Biochemist: The target is a DUF2642 domain-containing protein from Anaerobacillus, or possibly one domain of it, and the binder is an 82-residue minibinder.

Target sequence: MNPLKKLKENSTSVSLELKIPYRGLTSVYGTILDIDEEKHSLLFYTVDFHVVEHFNLKDIDHITAGNQILSFIFVKD

Starting binder: NRGGLEIMISSNLKKKFILVVMVDKDRKFLERLAKALKKILGKDFDSYRKGDKYVFYVIVFNDAATLRRYHREVFKELKRLV

Here is the predicted structure of the unmutated complex.
Amino acid sequence: MNPLKKLKENSTSVSLELKIPYRGLTSVYGTILDIDEEKHSLLFYTVDFHVVEHFNLKDIDHITAGNQILSFIFVKD
Amino acid sequence: NRGGLEIMISSNLKKKFILVVMVDKDRKFLERLAKALKKILGKDFDSYRKGDKYVFYVIVFNDAATLRRYHREVFKELKRLV
């Protein structure tokens, strides 16, 4: 979670590579506004659509930010 | 008993490393995952206890092309096993 928090804190632009398309896109560009560590979700500003959206980390294949690549796997009870 | 498993795979292509962190209450399960990932990454995980959970982690250094392959292969293998 620390690398994800740094991206939010620095307002770094990232690409979310999605498992399920969002409005026809599998790659959504924007910035992380907030992280819900308990729900494993992001509050995300989408540059492509100029809207704020929630994304669950389980629905994201990986996140890229320049030279960084992040992937998460969560298994619920 | 899989409901609390949390895994992060973090690659930094400029600093030339991949970091894998796995957290769960079941140490034996994490040991099995670490054994499988050792076949890909070529390095043993370290571990420590944090409360009622165990943290397993490994950091491996390599060139960017190899790290991209490691990242995809590690992710794919973990998705298969969990």
């Amino acid at each position: 979670m620390n690398p994800l928090k740094k991206l939010k804190e620095n307002s770094t632009s990232v690409s979310l590579e999605l498992k399920i398309p969002y409005r026809g896109l599998t790659s959504v560009y924007g910035t992380i506004l907030d992280i819900d560590e308990e729900k494993h979700s992001l509050l995300f500003y989408t540059v492509d659509f100029h809207v704020v959206e929630h994304f669950n980390l389980k629905d994201i294949d990986h996140i890229t930010a320049g030279n960084q690549i992040l992937s998460f796997i969560f298994v619920k009870d | 008993n899989r409901g609390g498993l949390e895994i992060m795979i973090s690659s930094n292509l400029k600093k030339k490393f991949i970091l894998v962190v796995m957290v769960d209450k079941d140490r034996k399960f994490l040991e099995r995952l670490a054994k499988a990932l050792k076949k890909i990454l070529g390095k043993d995980f370290d571990s420590y206890r944090k409360g009622d959970k165990y943290v397993f982690y490994v950091i491996v250094f390599n060139d960017a092309a190899t790290l991209r392959r490691y990242h995809r292969e590690v992710f794919k293998e973990l998705k298969r096993l969990v």

Where do they meet?

Structural biologist: Mainly along the target's stretch from N67 to V75. The binder's first strand pairs with it through backbone hydrogen bonds, and its second helix rests against I69, S71 and I73. All structures and outcomes here are model predictions, not experimental measurements.

Biochemist: What happens if we change the binder's G to A at position 3 and L to E at position 5?

Structural biologist: That mutant is less likely to bind, by the model. G3 loses its hydrogen bond to the target's D77, L5 loses its backbone pairing and packing with V75, and the binder sits differently. Charge may suit that greasy spot poorly, but either mutation could be responsible.

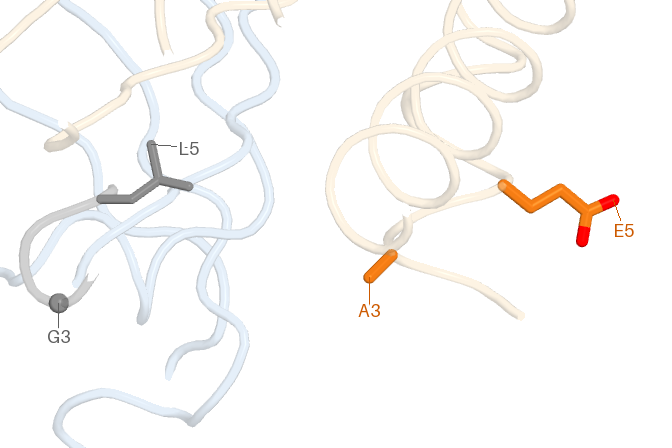
G to A at position 3 and L to E at position 5, with the old binder overlaid on the new pose and no target residue near enough to draw; close-ups show old side chains gray, new ones orange and target residues blue. Throughout, dashed lines are the polar contacts of just the one model drawn; a bond that most other predictions lack is treated as absent in the text.

Biochemist: And N to S at position 1?

Structural biologist: It is predicted to be helpful and becomes the current lead. N1 has no stable contact, and serine only grazes the target's K76. Elsewhere, the binder's F75 gains the target's H62 while E6 stops packing against H40. None of this clearly explains the gain.

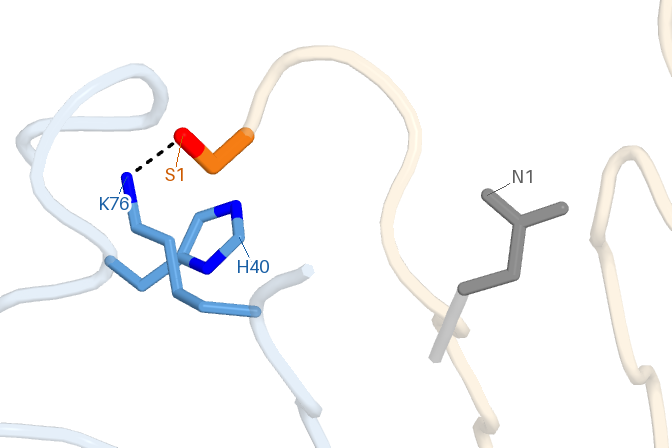
N to S at position 1 beside target H40 and K76, with the old binder overlaid on the new pose.

Biochemist: How about I to Q at position 9, H to L at position 71 and R to K at position 72?

Structural biologist: Together they are computed to be strongly unfavorable, with no reliable pose. In the current lead, I9 pairs with and packs against the target's S71, H71 hydrogen-bonds to that serine, and R72 forms a salt bridge with the target's E17. Leucine cannot make histidine's bond, though the three effects are inseparable.

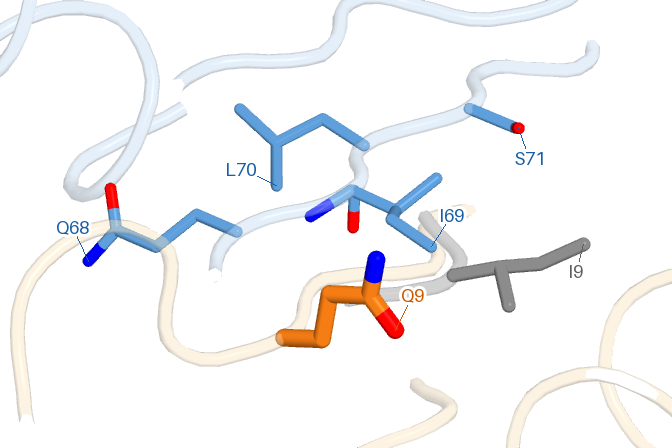
I to Q at position 9, overlaid on the earlier pose beside target Q68 to S71.

Biochemist: Suppose we change only I to Y at position 9?

Structural biologist: Binding is far less likely, by the model, and again no convincing pose emerges. Isoleucine favors strands and is compact and nonpolar. I infer that the space by the target's S71 accepts bulk or polarity poorly.

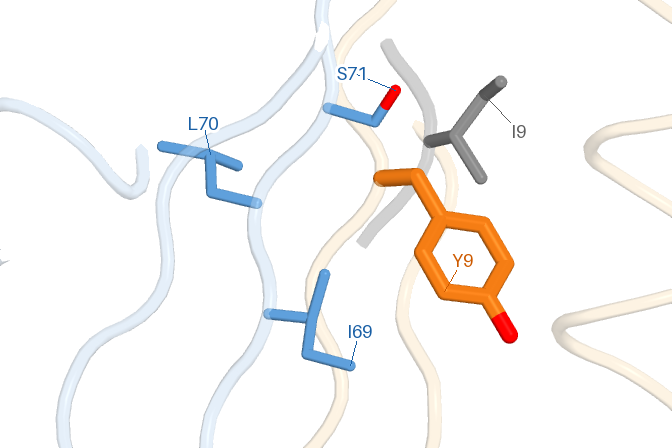
I to Y at position 9, near target I69, L70 and S71.

Biochemist: What about G to V at position 3, G to S at position 4 and M to K at position 8?

Structural biologist: The set is predicted to be very harmful. The glycines only brush the target, whereas V3 packs against its H40 and F74, and S4 hydrogen-bonds to V75 and D77. But K8 keeps only F72 of methionine's two partners, losing P3. Charge on that nonpolar patch, or lost glycine flexibility, might outweigh the new contacts.

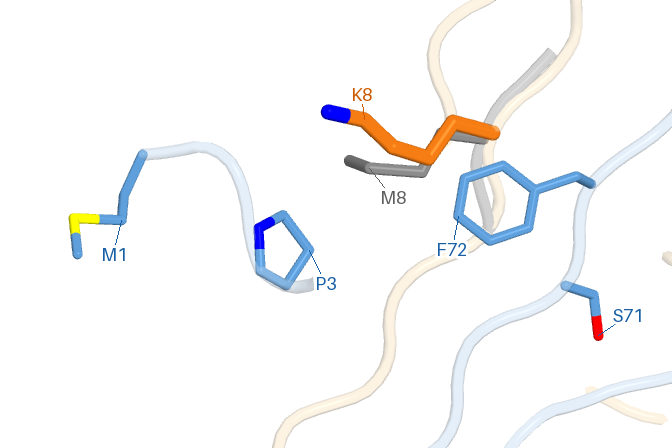
M to K at position 8, with target M1, P3, S71 and F72.

Biochemist: And D to R at position 52 with I to F at position 59?

Structural biologist: They are predicted to be harmless, without a gain, so the current lead stays. Neither position holds a target contact before or after. The binder's F75 loses the target's D61 and H62 at no apparent cost.

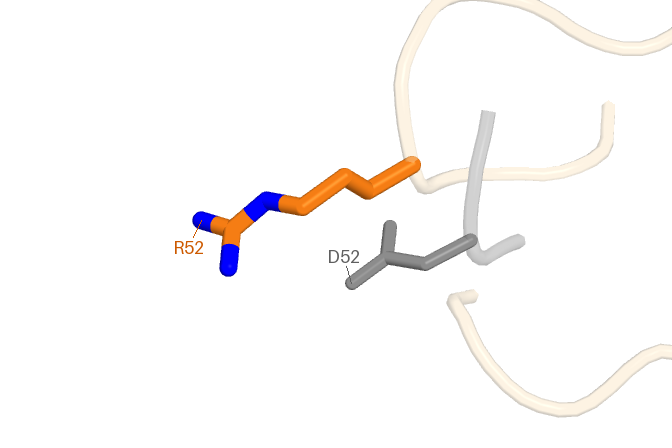
D to R at position 52, with no target residue near enough to draw.

Biochemist: Take R to P at position 2, D to K at position 24 and D to K at position 46.

Structural biologist: This mutant is more likely to bind, by the model, and all three carry forward. R2 only skims the target's D77, while proline packs against E38 and its backbone bonds to H40. The binder's L5 moves from V75 onto H40, F72 and F74, an aromatic surface that suits leucine. Proline may steady the loop, but positions 24 and 46, which contact nothing on the target either way, could also contribute.

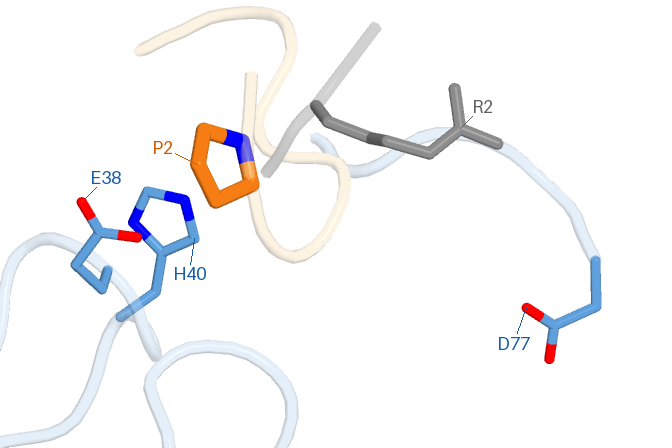
R to P at position 2, with target E38, H40 and D77.

Biochemist: What does F to R at position 61 do?

Structural biologist: It is computed to be neutral and is not kept. Neither side chain engages the target from this loop, which probably explains the tolerance.

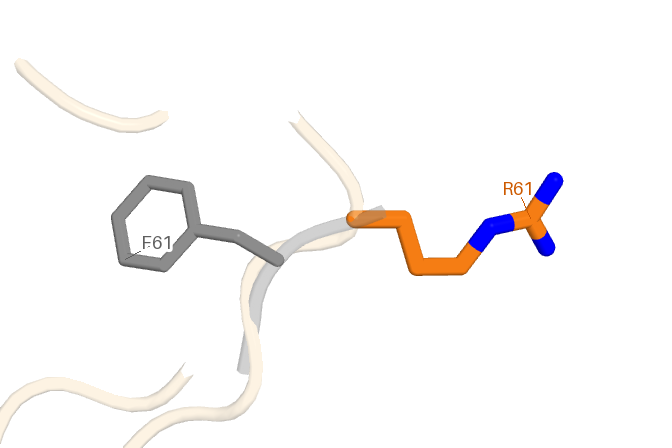
F to R at position 61, with no target residue within drawing range.

Biochemist: How about S to E at position 10 and K to G at position 16?

Structural biologist: The pair is computed to be favorable, giving a new current lead. Serine packs only against the target's P3. The longer glutamate also reaches L70 and hydrogen-bonds to Q68. Position 16 makes no steady contact either way, so E10 is the plausible cause, though it is not isolated.

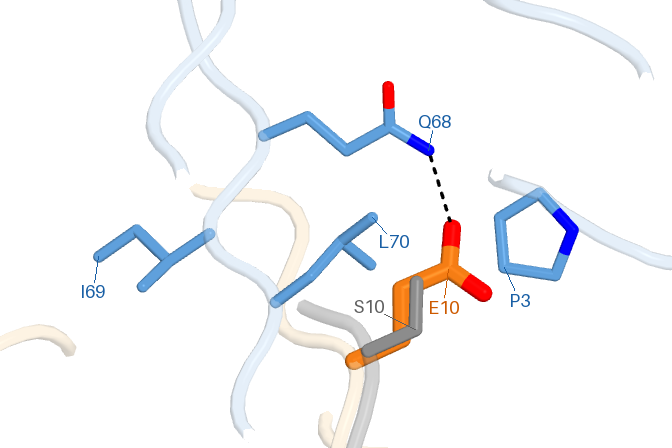
S to E at position 10, with target P3, Q68, I69 and L70.

Biochemist: And L to I at position 13 with V to A at position 82?

Structural biologist: That mutant is much less likely to bind, by the model. I13 keeps the target's N67 but loses I69, and A82 scarcely reaches the I73 that valine covers. Both thin the hydrophobic packing, and backbone bonds from the binder's G4 and E6 also disappear.

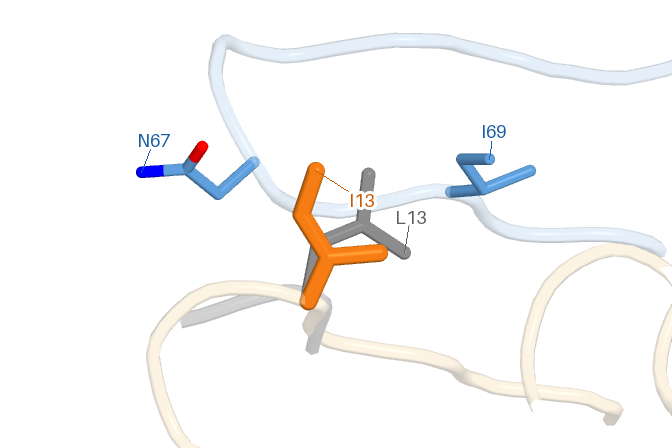
L to I at position 13, beside target N67 and I69.

Biochemist: What of N to Q at position 12 and L to W at position 13?

Structural biologist: They are predicted to be harmful. Position 12 stays marginal, while tryptophan keeps leucine's contacts, adds a hydrogen bond to the target's N67 and packs against Q68. The contacts don't explain the loss.

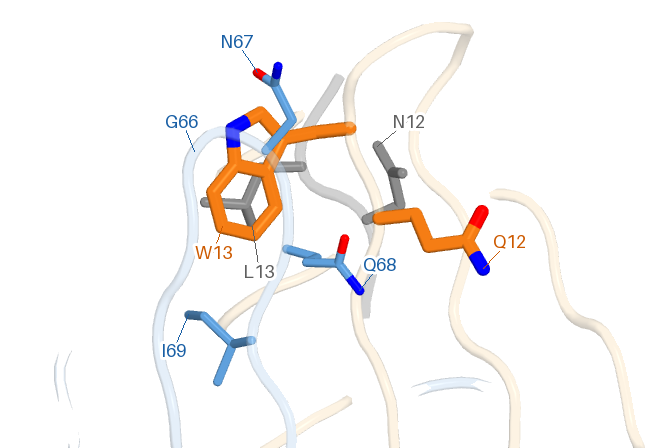
N to Q at position 12 and L to W at position 13, with target G66 to I69.

Biochemist: Consider E to D at position 6 and K to E at position 76.

Structural biologist: The combination is computed to be unfavorable. E6 pairs with the target's I73 backbone and packs against V75, but aspartate makes only glancing contacts. The binder's G4 also loses its bond to V75. Position 76 stays clear of the target.

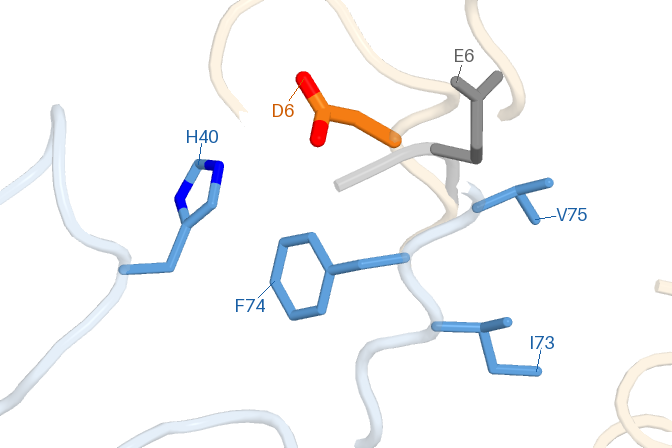
E to D at position 6, near target H40, I73, F74 and V75.

Biochemist: And E to D at position 6 with L to A at position 37 and N to R at position 62?

Structural biologist: These are predicted to be severely harmful. D6 retains glutamate's contacts and bonds to the target's V75 backbone, yet G4 again lets go. Positions 37 and 62 have no steady target contact, although shrinking L37 could loosen the binder's own fold.

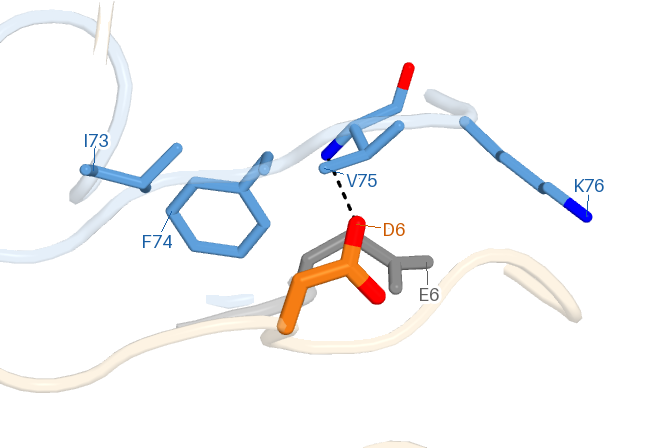
E to D at position 6, beside target I73 to K76.

Biochemist: What about E to D at position 6 alone?

Structural biologist: By the model, it makes binding less likely. Aspartate packs against the target's F74 and V75 and bonds to the V75 backbone, but the pairing with I73 goes. All three D6 mutants lose the G4 bond to V75 and the V82 packing on I73, suggesting that this shorter side chain, a poor strand former, unsettles that end of the interface.

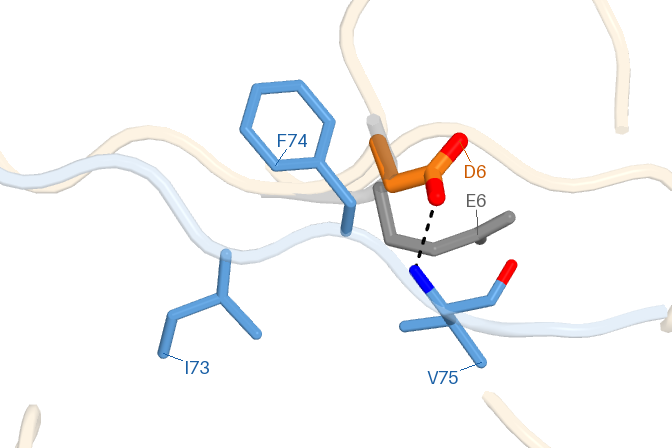
E to D at position 6, with target I73, F74 and V75.

Biochemist: And I to F at position 59 by itself?

Structural biologist: It is predicted to be harmless but no better, so isoleucine stays. This strand position remains out of the interface with either residue.

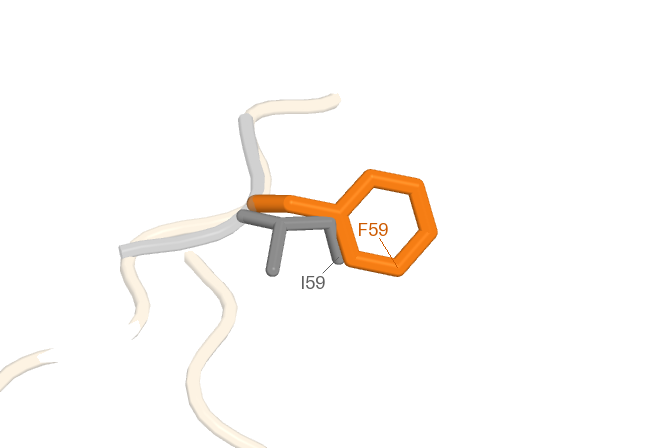
I to F at position 59, with no target residue close enough to show.

Biochemist: What does S to A at position 11 do?

Structural biologist: It is computed to be highly unfavorable. The backbone bond to the target's I69 survives, but the binder's L5 leaves H40, F72 and F74 for V75. The serine hydroxyl may support the local structure, though its target contacts don't show why it matters.

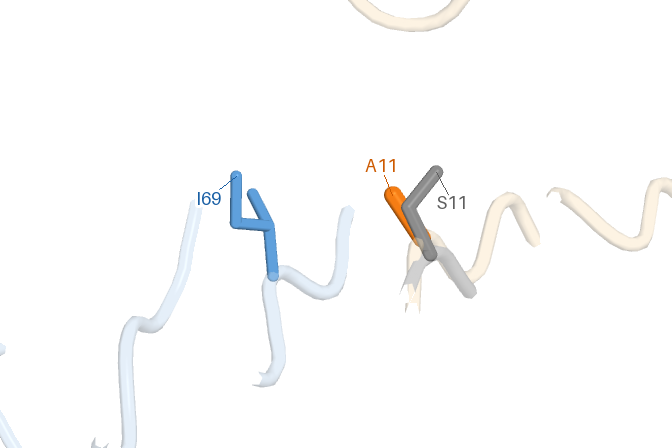
S to A at position 11, beside target I69.

Biochemist: How about H to Q at position 71?

Structural biologist: The model makes this mutant far less likely to bind. Histidine packs against the target's I69 and hydrogen-bonds to S71, whereas glutamine hardly reaches S71. The binder's R72 also loses its salt bridge, in this lead with D61. The ring seems to combine packing and a well-aimed polar group, which neither glutamine nor the earlier leucine reproduces.

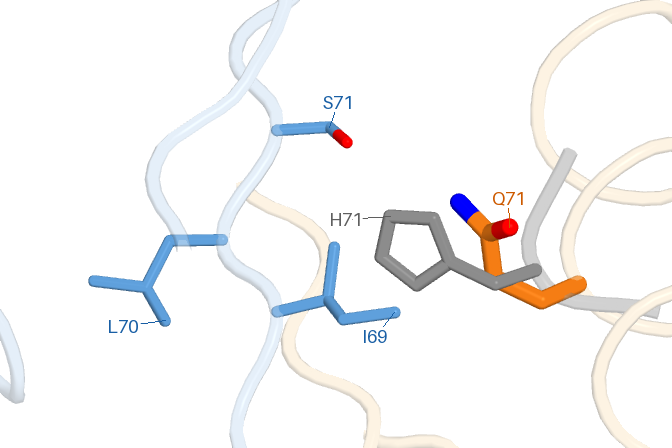
H to Q at position 71, with target I69, L70 and S71.

Biochemist: And E to L at position 10?

Structural biologist: That mutation is predicted to be harmful. Leucine packs against the target's P3, Q68 and L70 but cannot hydrogen-bond to Q68. Since serine also misses that bond, the position seems to want both reach and a polar tip.

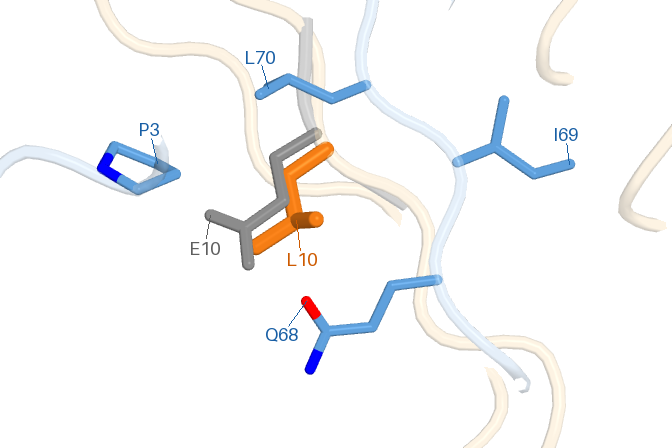
E to L at position 10, with target P3, Q68, I69 and L70.

Biochemist: What about K to R at position 25?

Structural biologist: It is computed to be very unfavorable. Neither residue holds a target contact. Elsewhere, L13 loses the target's I69 and L5 gains a backbone bond to H40, but these shifts hardly explain so large a drop.

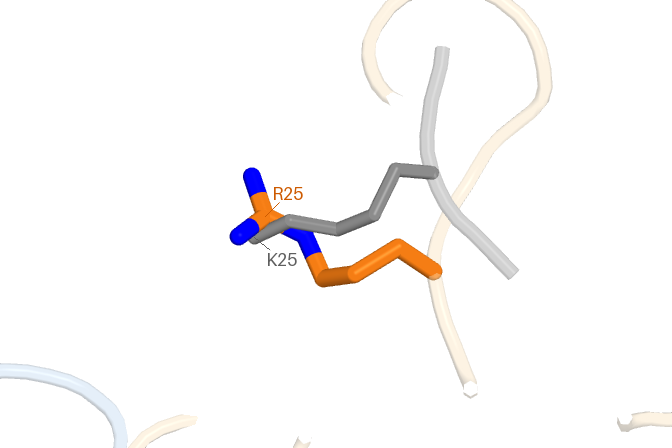
K to R at position 25, with no target residue near enough to show.

Biochemist: Which design comes out best overall?

Structural biologist: The one carrying S1, P2, E10, G16, K24 and K46. By the model, it is far more likely to bind than the start, and its interface is confidently predicted.

Final binder: SPGGLEIMIESNLKKGFILVVMVKKDRKFLERLAKALKKILGKDFKSYRKGDKYVFYVIVFNDAATLRRYHREVFKELKRLV

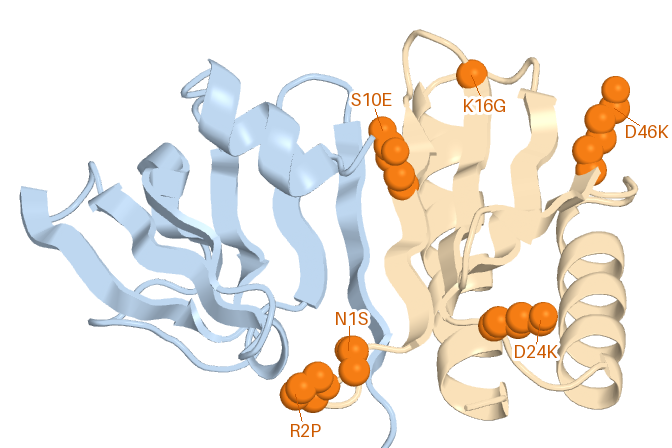
The final complex, target pale blue and binder pale orange, with side chains that differ from the start as orange spheres.

Biochemist: So what does this target want from a binder?

Structural biologist: The predictions favor a strand paired along the target's N67 to V75, with glutamate over aspartate at binder position 6, compact isoleucine at 9, a long polar residue at 10 reaching Q68, and serine at 11. From the helix, they favor H71 against the target's I69 and S71. The best design also has R72 bridging to D61 and nonpolar packing from L5 on H40, F72 and F74, M8 on P3 and F72, L13 on I69, and I7, F75 and V82 on I73, though no single mutation tests these. The predictions argue against bulk at 9 and, less certainly, charge at 5 or 8. Extra contacts alone do not ensure a better prediction, and even a conservative mutation away from the interface, as at 25, can be costly.